Scientist: The target is a DUF4259 domain-containing protein from Corynebacterium, or possibly one domain of it. The site is a mostly helical surface, rich in aspartate and glutamate, with hydrophobic side chains among them.

The target sequence is: MGAWDIEVLNADINEDFLDELSSLEGEDLVEGVVDAIMLVAKGNATSDEEESNGECAATIASIWAGAPYSASDAIDNYPFIVDPGYDIPEEEFEKMAEPAADILENADTELDLEGYIEVLS

The starting design, an 88-residue minibinder, is: EEEDNVVNLDAVREVRAGLRAGRPRATLERADEILTPAGMEVVKHYALQRIPALSAAGRIDEDEAIALRFRTRELGMRLKRRRRERQQ

The two are predicted to dock like this:
């Protein structure tokens, strides 16, 4: 039960963010994930909720890049976490990879995030 | 409650005009005051297209464009949350 993806993807603080993303498709969905990552990575988050949304978005980016994920209610409710339904161009993904890794490297957790960070390099 | 699901066309026109005029930050602050959740859904797509266009035109920089797009989505979340709180 201590897996990072279960904790961050199912946290109540991220529920509204995931609901908002679920209203987006394709490029718009990817942009929403990128924007949340960039907001936090650039130091522009203004609340704990925004910081958590950035960690959630960074984790989603890792899963899209091939990180393993756990079965959970979040995956059932938000299947875009596993499959964005859009073939993300490599150039577009590269823009968020390092910022996403930076977020995960600095996450305040005792859990080992290497598997998520490794796929972003 | 019922009014939160109604689109006020004057409010939508005002928000679209501010975005078209290239004042996205002030316009989003105003939108928070005058739009319903339904009204925000009407303008959201336009805002998400207009903000990148302003960046491409050099009117705002890319970091500002990123923040403004995020805040556009965040406004949608905030208005829906406010509606839920009123329905308790």
């Amino acid at each position: 039960m201590g897996a990072w993806d279960i904790e961050v993807l199912n946290a109540d603080i991220n529920e509204d963010f995931l609901d908002e993303l679920s209203s987006l498709e394709g490029e718009d969905l990817v942009e929403g994930v990128v924007d949340a990552i960039m907001l936090v990575a650039k130091g522009n988050a203004t609340s704990d909720e925004e910081e958590s949304n950035g960690e959630c978005a960074a984790t989603i980016a890792s899963i899209w890049a091939g990180a393993p994920y756990s079965a959970s209610d979040a995956i059932d409710n938000y299947p875009f976490i596993v499959d964005p339904g859009y073939d993300i161009p490599e150039e577009e993904f590269e823009k968020m990879a390092e910022p996403a890794a930076d977020i995960l490297e600095n996450a305040d957790t005792e859990l080992d995030l290497e598997g998520y960070i490794e796929v972003l390099s | 409650e019922e009014e939160d699901n109604v689109v006020n066309l004057d409010a939508v026109r005002e928000v679209r005009a501010g975005l078209r005029a290239g004042r996205p930050r002030a316009t989003l602050e105003r939108a928070d005051e005058i739009l319903t959740p339904a009204g925000m859904e009407v303008v959201k797509h336009y805002a998400l297209q207009r903000i990148p266009a302003l960046s491409a035109a050099g009117r705002i920089d890319e970091d500002e464009a990123i923040a403004l797009r995020f805040r556009t989505r965040e406004l949608g979340m905030r208005l829906k949350r406010r509606r839920r709180e009123r329905q308790q």

How are its variants compared?

Colleague: Structures and binding changes alike are predicted and scored by computer, with nothing measured in a lab. Each substitution is made in the working design, the best so far, and is carried forward only if the result is superior. The binder meets the target with its third and fourth helices.

Scientist: In the third helix, the binder's Lys44 forms a salt bridge with the target's Glu20. What happens with threonine in place of Lys44?

Colleague: That design is far inferior by the score. Thr44 has no lasting contact with the target, and the binder's Arg81 also loses its salt bridge to target Glu49. Threonine is short and uncharged, so it probably cannot replace lysine's reach toward the acid.

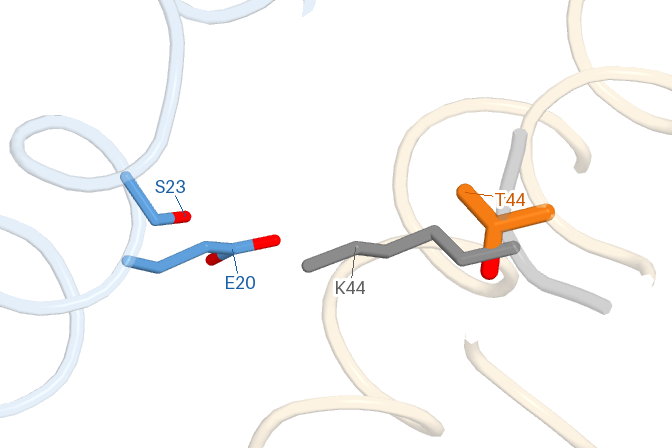
Threonine in place of Lys44 beside target Glu20 and Ser23, with the old side chain gray, the new one orange and target residues blue. In every panel, a dashed line is a polar contact in that particular model; the text follows the consensus of the predictions, so the two can differ.

Scientist: Arg69, in the binder's fourth helix, lies against the target's Glu31 and Asp35 and forms salt bridges with them. What about asparagine in place of Arg69?

Colleague: By the score it is far inferior. The prediction gives no reliable placement for the binder, so new contacts cannot be read. A short, neutral amide presumably gives up both the charge pairing and the packing.

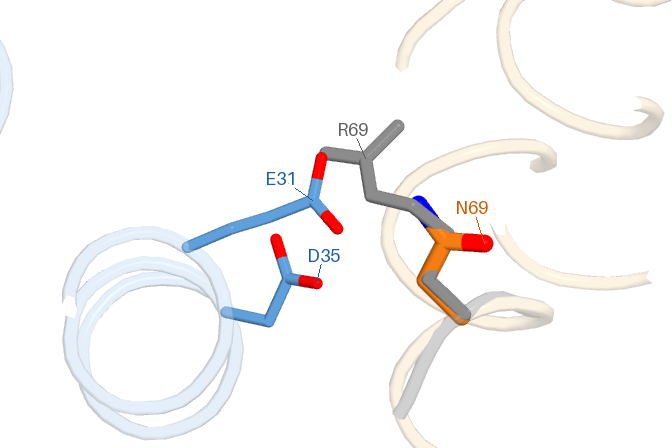
Asparagine in place of Arg69, laid onto the earlier design's pose, with target Glu31 and Asp35.

Scientist: In the same helix, Asp63 rests against the target's Lys42 in a salt bridge. How does glutamine in place of Asp63 fare?

Colleague: It is about level by the score, so Asp63 stays. Gln63 only grazes the target's Lys42 and Asn44, which suggests that this salt bridge contributes little.

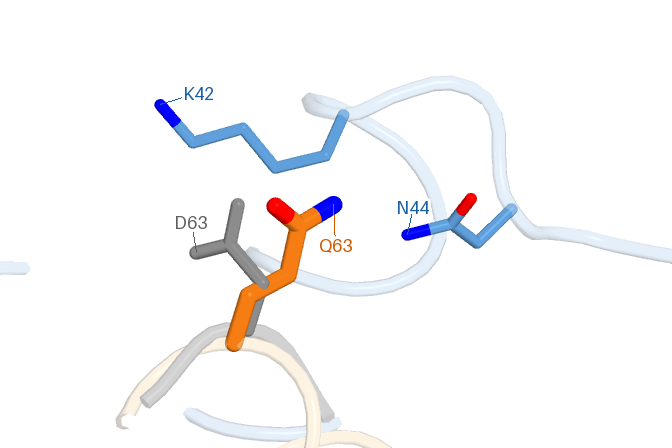
Glutamine in place of Asp63, with target Lys42 and Asn44.

Scientist: The binder's Arg71 hydrogen-bonds to the backbone of target Asn44 and forms a salt bridge with Glu50. What does proline in place of Arg71 do?

Colleague: The result is far inferior by the score, and the binder's position becomes uncertain. Proline lacks the backbone amide hydrogen that a helix relies on, so it may distort the fourth helix. That effect cannot be separated here from the loss of arginine's contacts.

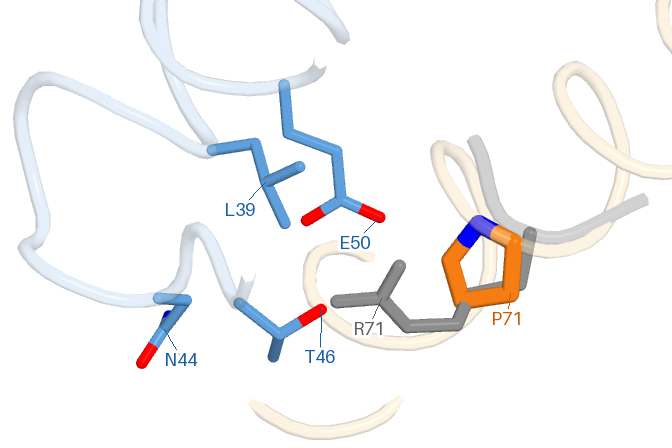
Proline in place of Arg71, laid onto the earlier design's pose, with target Leu39, Asn44, Thr46 and Glu50.

Scientist: Pro52, in the binder's third helix, has no consistent contact with the target. What comes of serine in place of Pro52?

Colleague: This design is superior by the score and becomes the working design. Ser52 only brushes target Glu31, but elsewhere the binder's Lys44 and His45 gain hydrogen bonds to target Ser23 and Asp28, respectively. The binder's Ile66 also settles against target Leu39, while its Arg81 loses the bridge to Glu49. Removing proline may let the third helix sit better against the target.

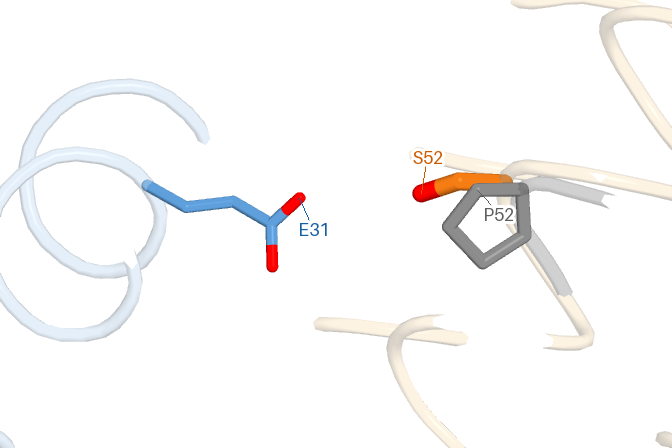
Serine in place of Pro52, with target Glu31.

Scientist: Asp32, in the binder's second helix, makes no regular target contact. And glutamate in place of Asp32?

Colleague: The two designs are comparable by the score, and Asp32 remains. The glutamate finds no partner either, although the binder's Arg73 stops packing against target Glu20. Keeping the same charge away from the interface plausibly matters little.

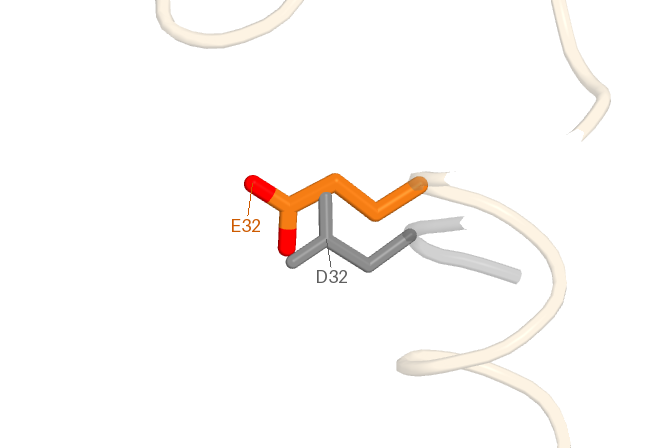
Glutamate in place of Asp32, with no target residue close enough to be drawn.

Scientist: Back in the fourth helix, Arg81 has a salt bridge to the target's Asp16. What follows from histidine in place of Arg81?

Colleague: The design is essentially unchanged by the score, so arginine stays. His81 holds no stable contact with the target. The lost bridge lies near the binder's end and appears dispensable.

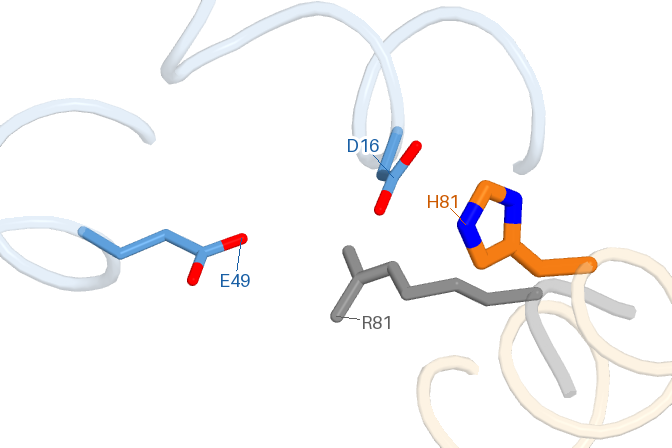
Histidine in place of Arg81, with target Asp16 and Glu49.

Scientist: The binder's Arg73 lies against target Glu20, Glu31, Gly32 and Asp35, with salt bridges to Glu31 and Asp35. How does glutamine in place of Arg73 compare?

Colleague: It is far inferior by the score, with no dependable model of the complex. Glutamine offers neither a positive charge nor much hydrocarbon surface, so it may have little to replace arginine's interactions with.

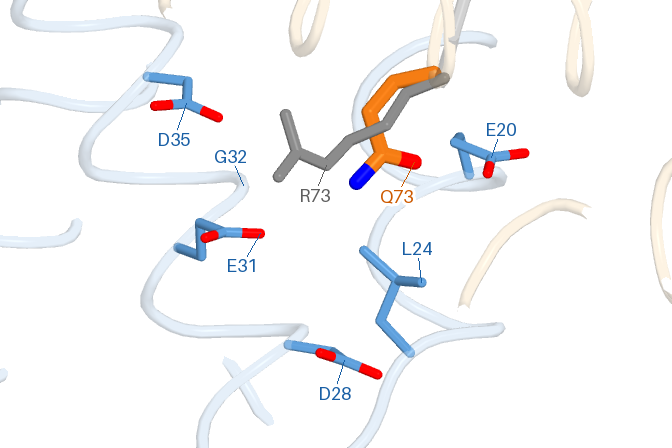
Glutamine in place of Arg73, laid onto the earlier design's pose, with target residues including Glu20, Glu31, Gly32 and Asp35.

Scientist: And aspartate in place of Arg73, starting from those same contacts?

Colleague: That too is far inferior by the score, and the binder cannot be placed with confidence. Aspartate is short and brings a negative charge among the target's acids, so repulsion probably adds to poor packing.

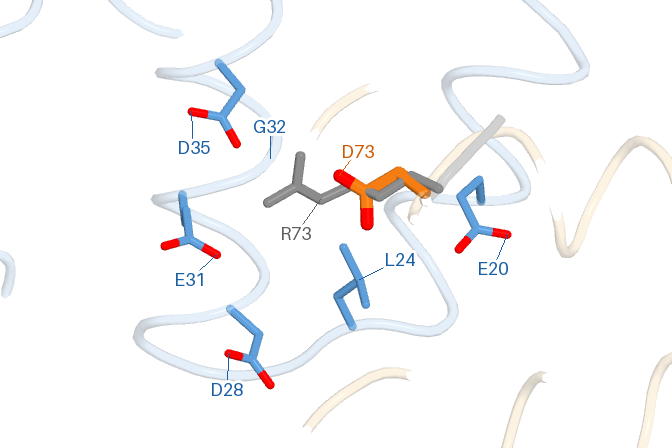
Aspartate in place of Arg73, laid onto the earlier design's pose, with target residues including Glu20, Asp28, Glu31 and Asp35.

Scientist: Glu41, in the binder's third helix, sits near the like charge of target Glu20. What is the effect of alanine in place of Glu41?

Colleague: By the score it is about even, and Glu41 is kept. Ala41 makes no persistent target contact, and the binder's His45 loses its hydrogen bond to target Asp28. Either the repulsion is mild, or that loss offsets its removal.

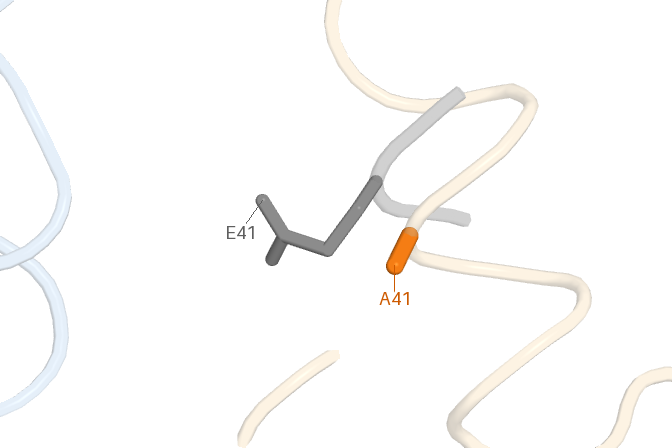
Alanine in place of Glu41, with no target residue near enough to be drawn.

Scientist: The binder's Arg69 still pairs with target Glu31 and Asp35. What about histidine in place of Arg69?

Colleague: This design is far inferior by the score and yields no trustworthy bound arrangement. Histidine is shorter and mostly uncharged at neutral pH. Together with the asparagine result, this suggests that the position needs a long, positive side chain.

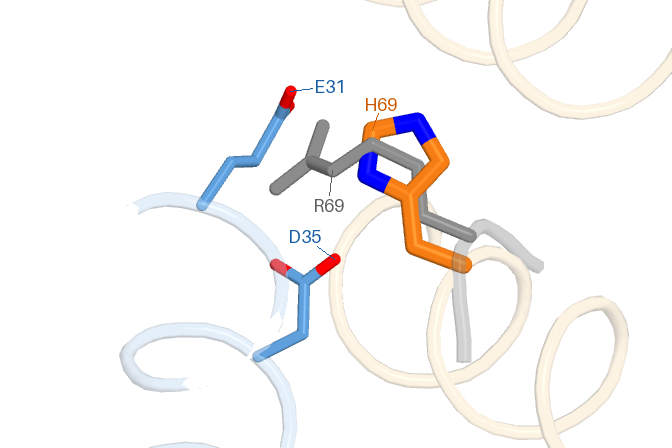
Histidine in place of Arg69, with target Glu31 and Asp35.

Scientist: Met77, in the binder's fourth helix, rests against target Asp16. How does lysine in place of Met77 do?

Colleague: It is inferior by the score, so methionine stays. Lys77 forms a salt bridge with target Asp19 and lies against Glu20, contacts that do not explain the decline. Perhaps this spot is partly buried and suits an uncharged, hydrophobic side chain better.

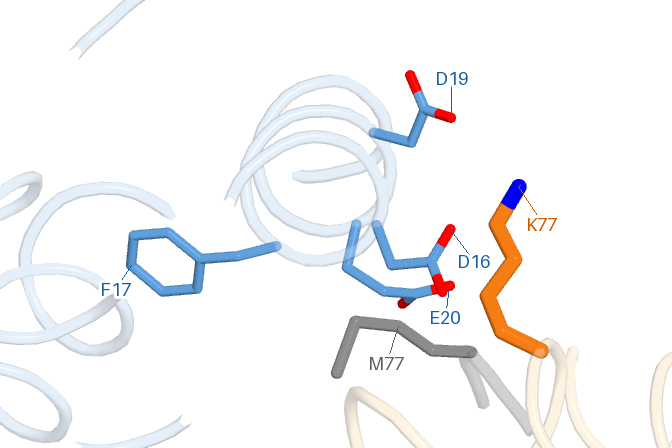
Lysine in place of Met77, with target Asp16, Phe17, Asp19 and Glu20.

Scientist: The binder's Arg73 bridges to target Glu31 and Asp35 and also touches Glu20 and Gly32. What happens with lysine in place of Arg73?

Colleague: The design is superior by the score, and Lys73 joins Ser52 in the working design. Lysine keeps the bridge to target Asp35 and lies against Glu20, Leu24 and Gly32. The binder's Lys44, Glu74 and Met77 gain packing with target Leu24, Glu50 and Phe17, respectively, while its Ile66 loses touch with Lys42. The slimmer side chain may let the binder fit more snugly against the target's hydrophobic residues.

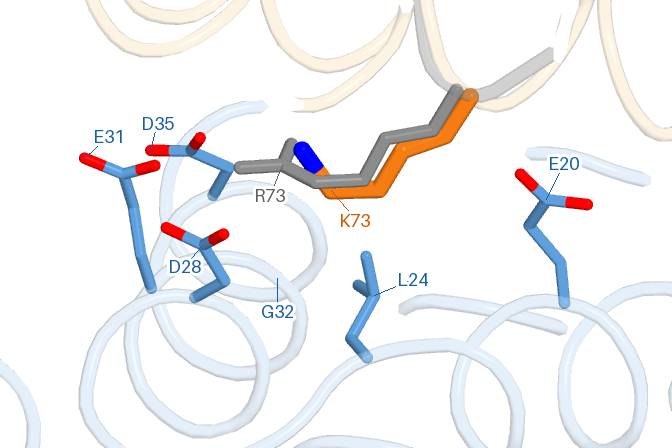
Lysine in place of Arg73, with target residues including Glu20, Leu24, Gly32 and Asp35.

Scientist: Ile66, in the binder's fourth helix, nestles against target Asp35 and Met38. What does tyrosine in place of Ile66 give?

Colleague: A design that is far inferior by the score, with no reliable position on the target. The likely difficulty is size, since tyrosine's long aromatic side chain may not fit where the compact isoleucine does.

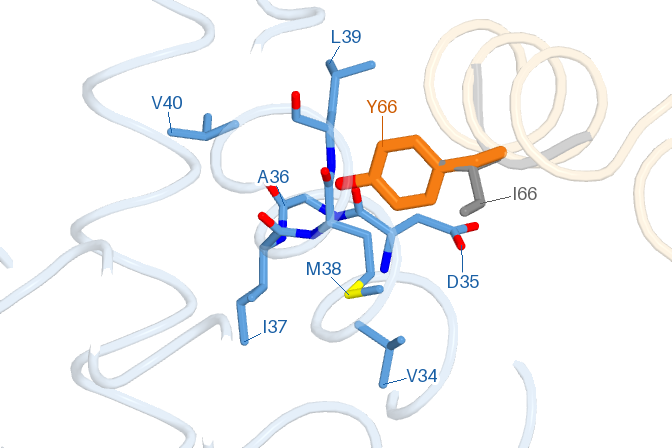
Tyrosine in place of Ile66, laid onto the earlier design's pose, with target residues including Asp35, Met38 and Leu39.

Scientist: The binder's Lys73 touches target Glu20, Leu24 and Gly32 and pairs with Asp35. How does leucine in place of Lys73 fare?

Colleague: By the score it is superior, and Leu73 enters the working design. It lies against target Glu20 and Leu24, with no salt bridge. The binder's Phe70 gains packing with target Asp35 and loses it with Glu50. Hydrophobic fit near Leu24 seems to matter more here than charge, perhaps because leucine fills the space without the cost of pulling a charged group out of water.

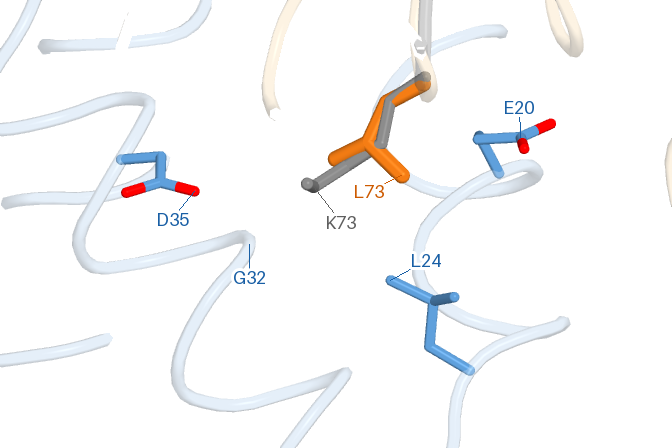
Leucine in place of Lys73, with target Glu20, Leu24, Gly32 and Asp35.

Scientist: Near the end of the binder's fourth helix, Arg84 forms a salt bridge with target Asp16. What about aspartate in place of Arg84?

Colleague: It is roughly equal by the score, so Arg84 remains. Asp84 has no sustained target contact. Even a reversed charge is tolerated, probably because this position lies at the exposed edge of the interface.

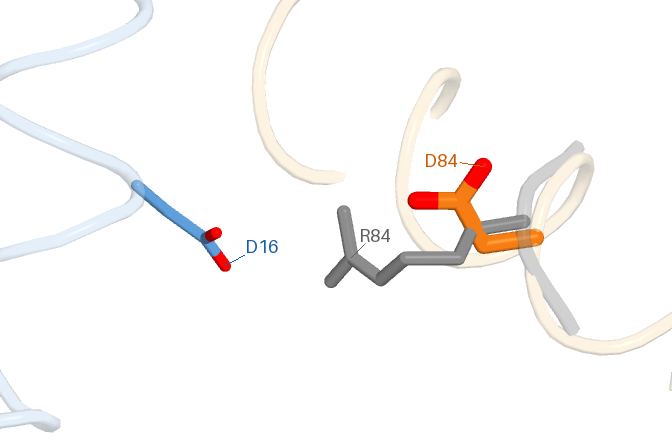
Aspartate in place of Arg84, with target Asp16.

Scientist: The binder's Leu73 sits against target Glu20 and Leu24. What comes of isoleucine in place of Leu73?

Colleague: The designs are on a par by the score, and leucine stays. Ile73 touches the same residues, which suggests that size and hydrophobic character matter more here than where the side chain branches.

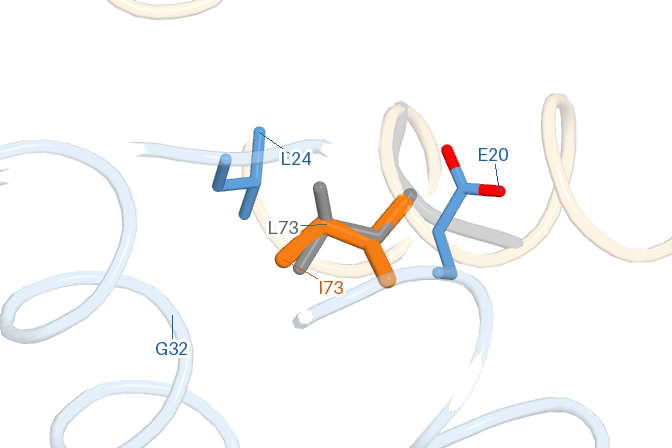
Isoleucine in place of Leu73, with target Glu20, Leu24 and Gly32.

Scientist: Which design is best overall?

Colleague: The one with serine in place of Pro52 and leucine in place of Arg73. It is far superior to the start by the score, and its interface is predicted with confidence. Its sequence is: EEEDNVVNLDAVREVRAGLRAGRPRATLERADEILTPAGMEVVKHYALQRISALSAAGRIDEDEAIALRFRTLELGMRLKRRRRERQQ

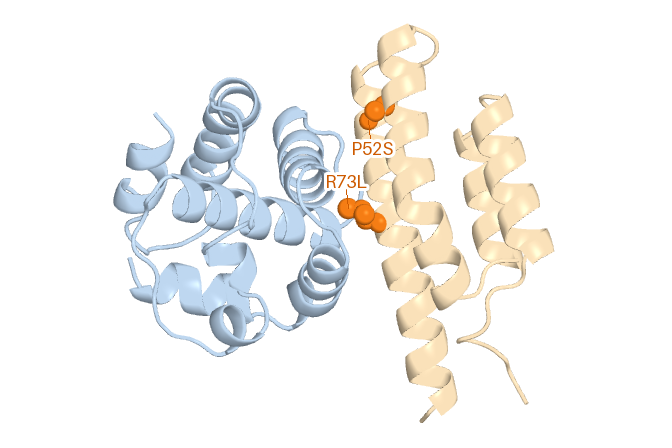
The whole final complex, with the target pale blue, the binder pale orange and the substituted side chains, Ser52 and Leu73, as orange spheres.

Scientist: So what does this target want from a binder?

Colleague: The predictions favor long, positive side chains at particular binder positions: Lys44 against target Glu20, and Arg69 against target Glu31 and Asp35. They also favor a hydrophobic stripe along the fourth helix. There, Ile66 meets target Met38 and Leu39, leucine or isoleucine at 73 meets target Leu24, and Met77 meets target Phe17. The binder's Phe70 completes the stripe against target Phe17, Ala36 and Leu39, though no substitution tests it. Serine is preferred to proline at 52, where it hydrogen-bonds to target Glu31 in the final model.

The charges at binder positions 41, 63, 81 and 84 can each be changed with little predicted effect. The things to avoid are shorter, neutral side chains at 44 and 69, proline at 71, a bulky ring at 66, glutamine or aspartate at 73, and lysine at 77. Although the site is acidic, the predictions favor nonpolar packing over an extra salt bridge at both 73 and 77.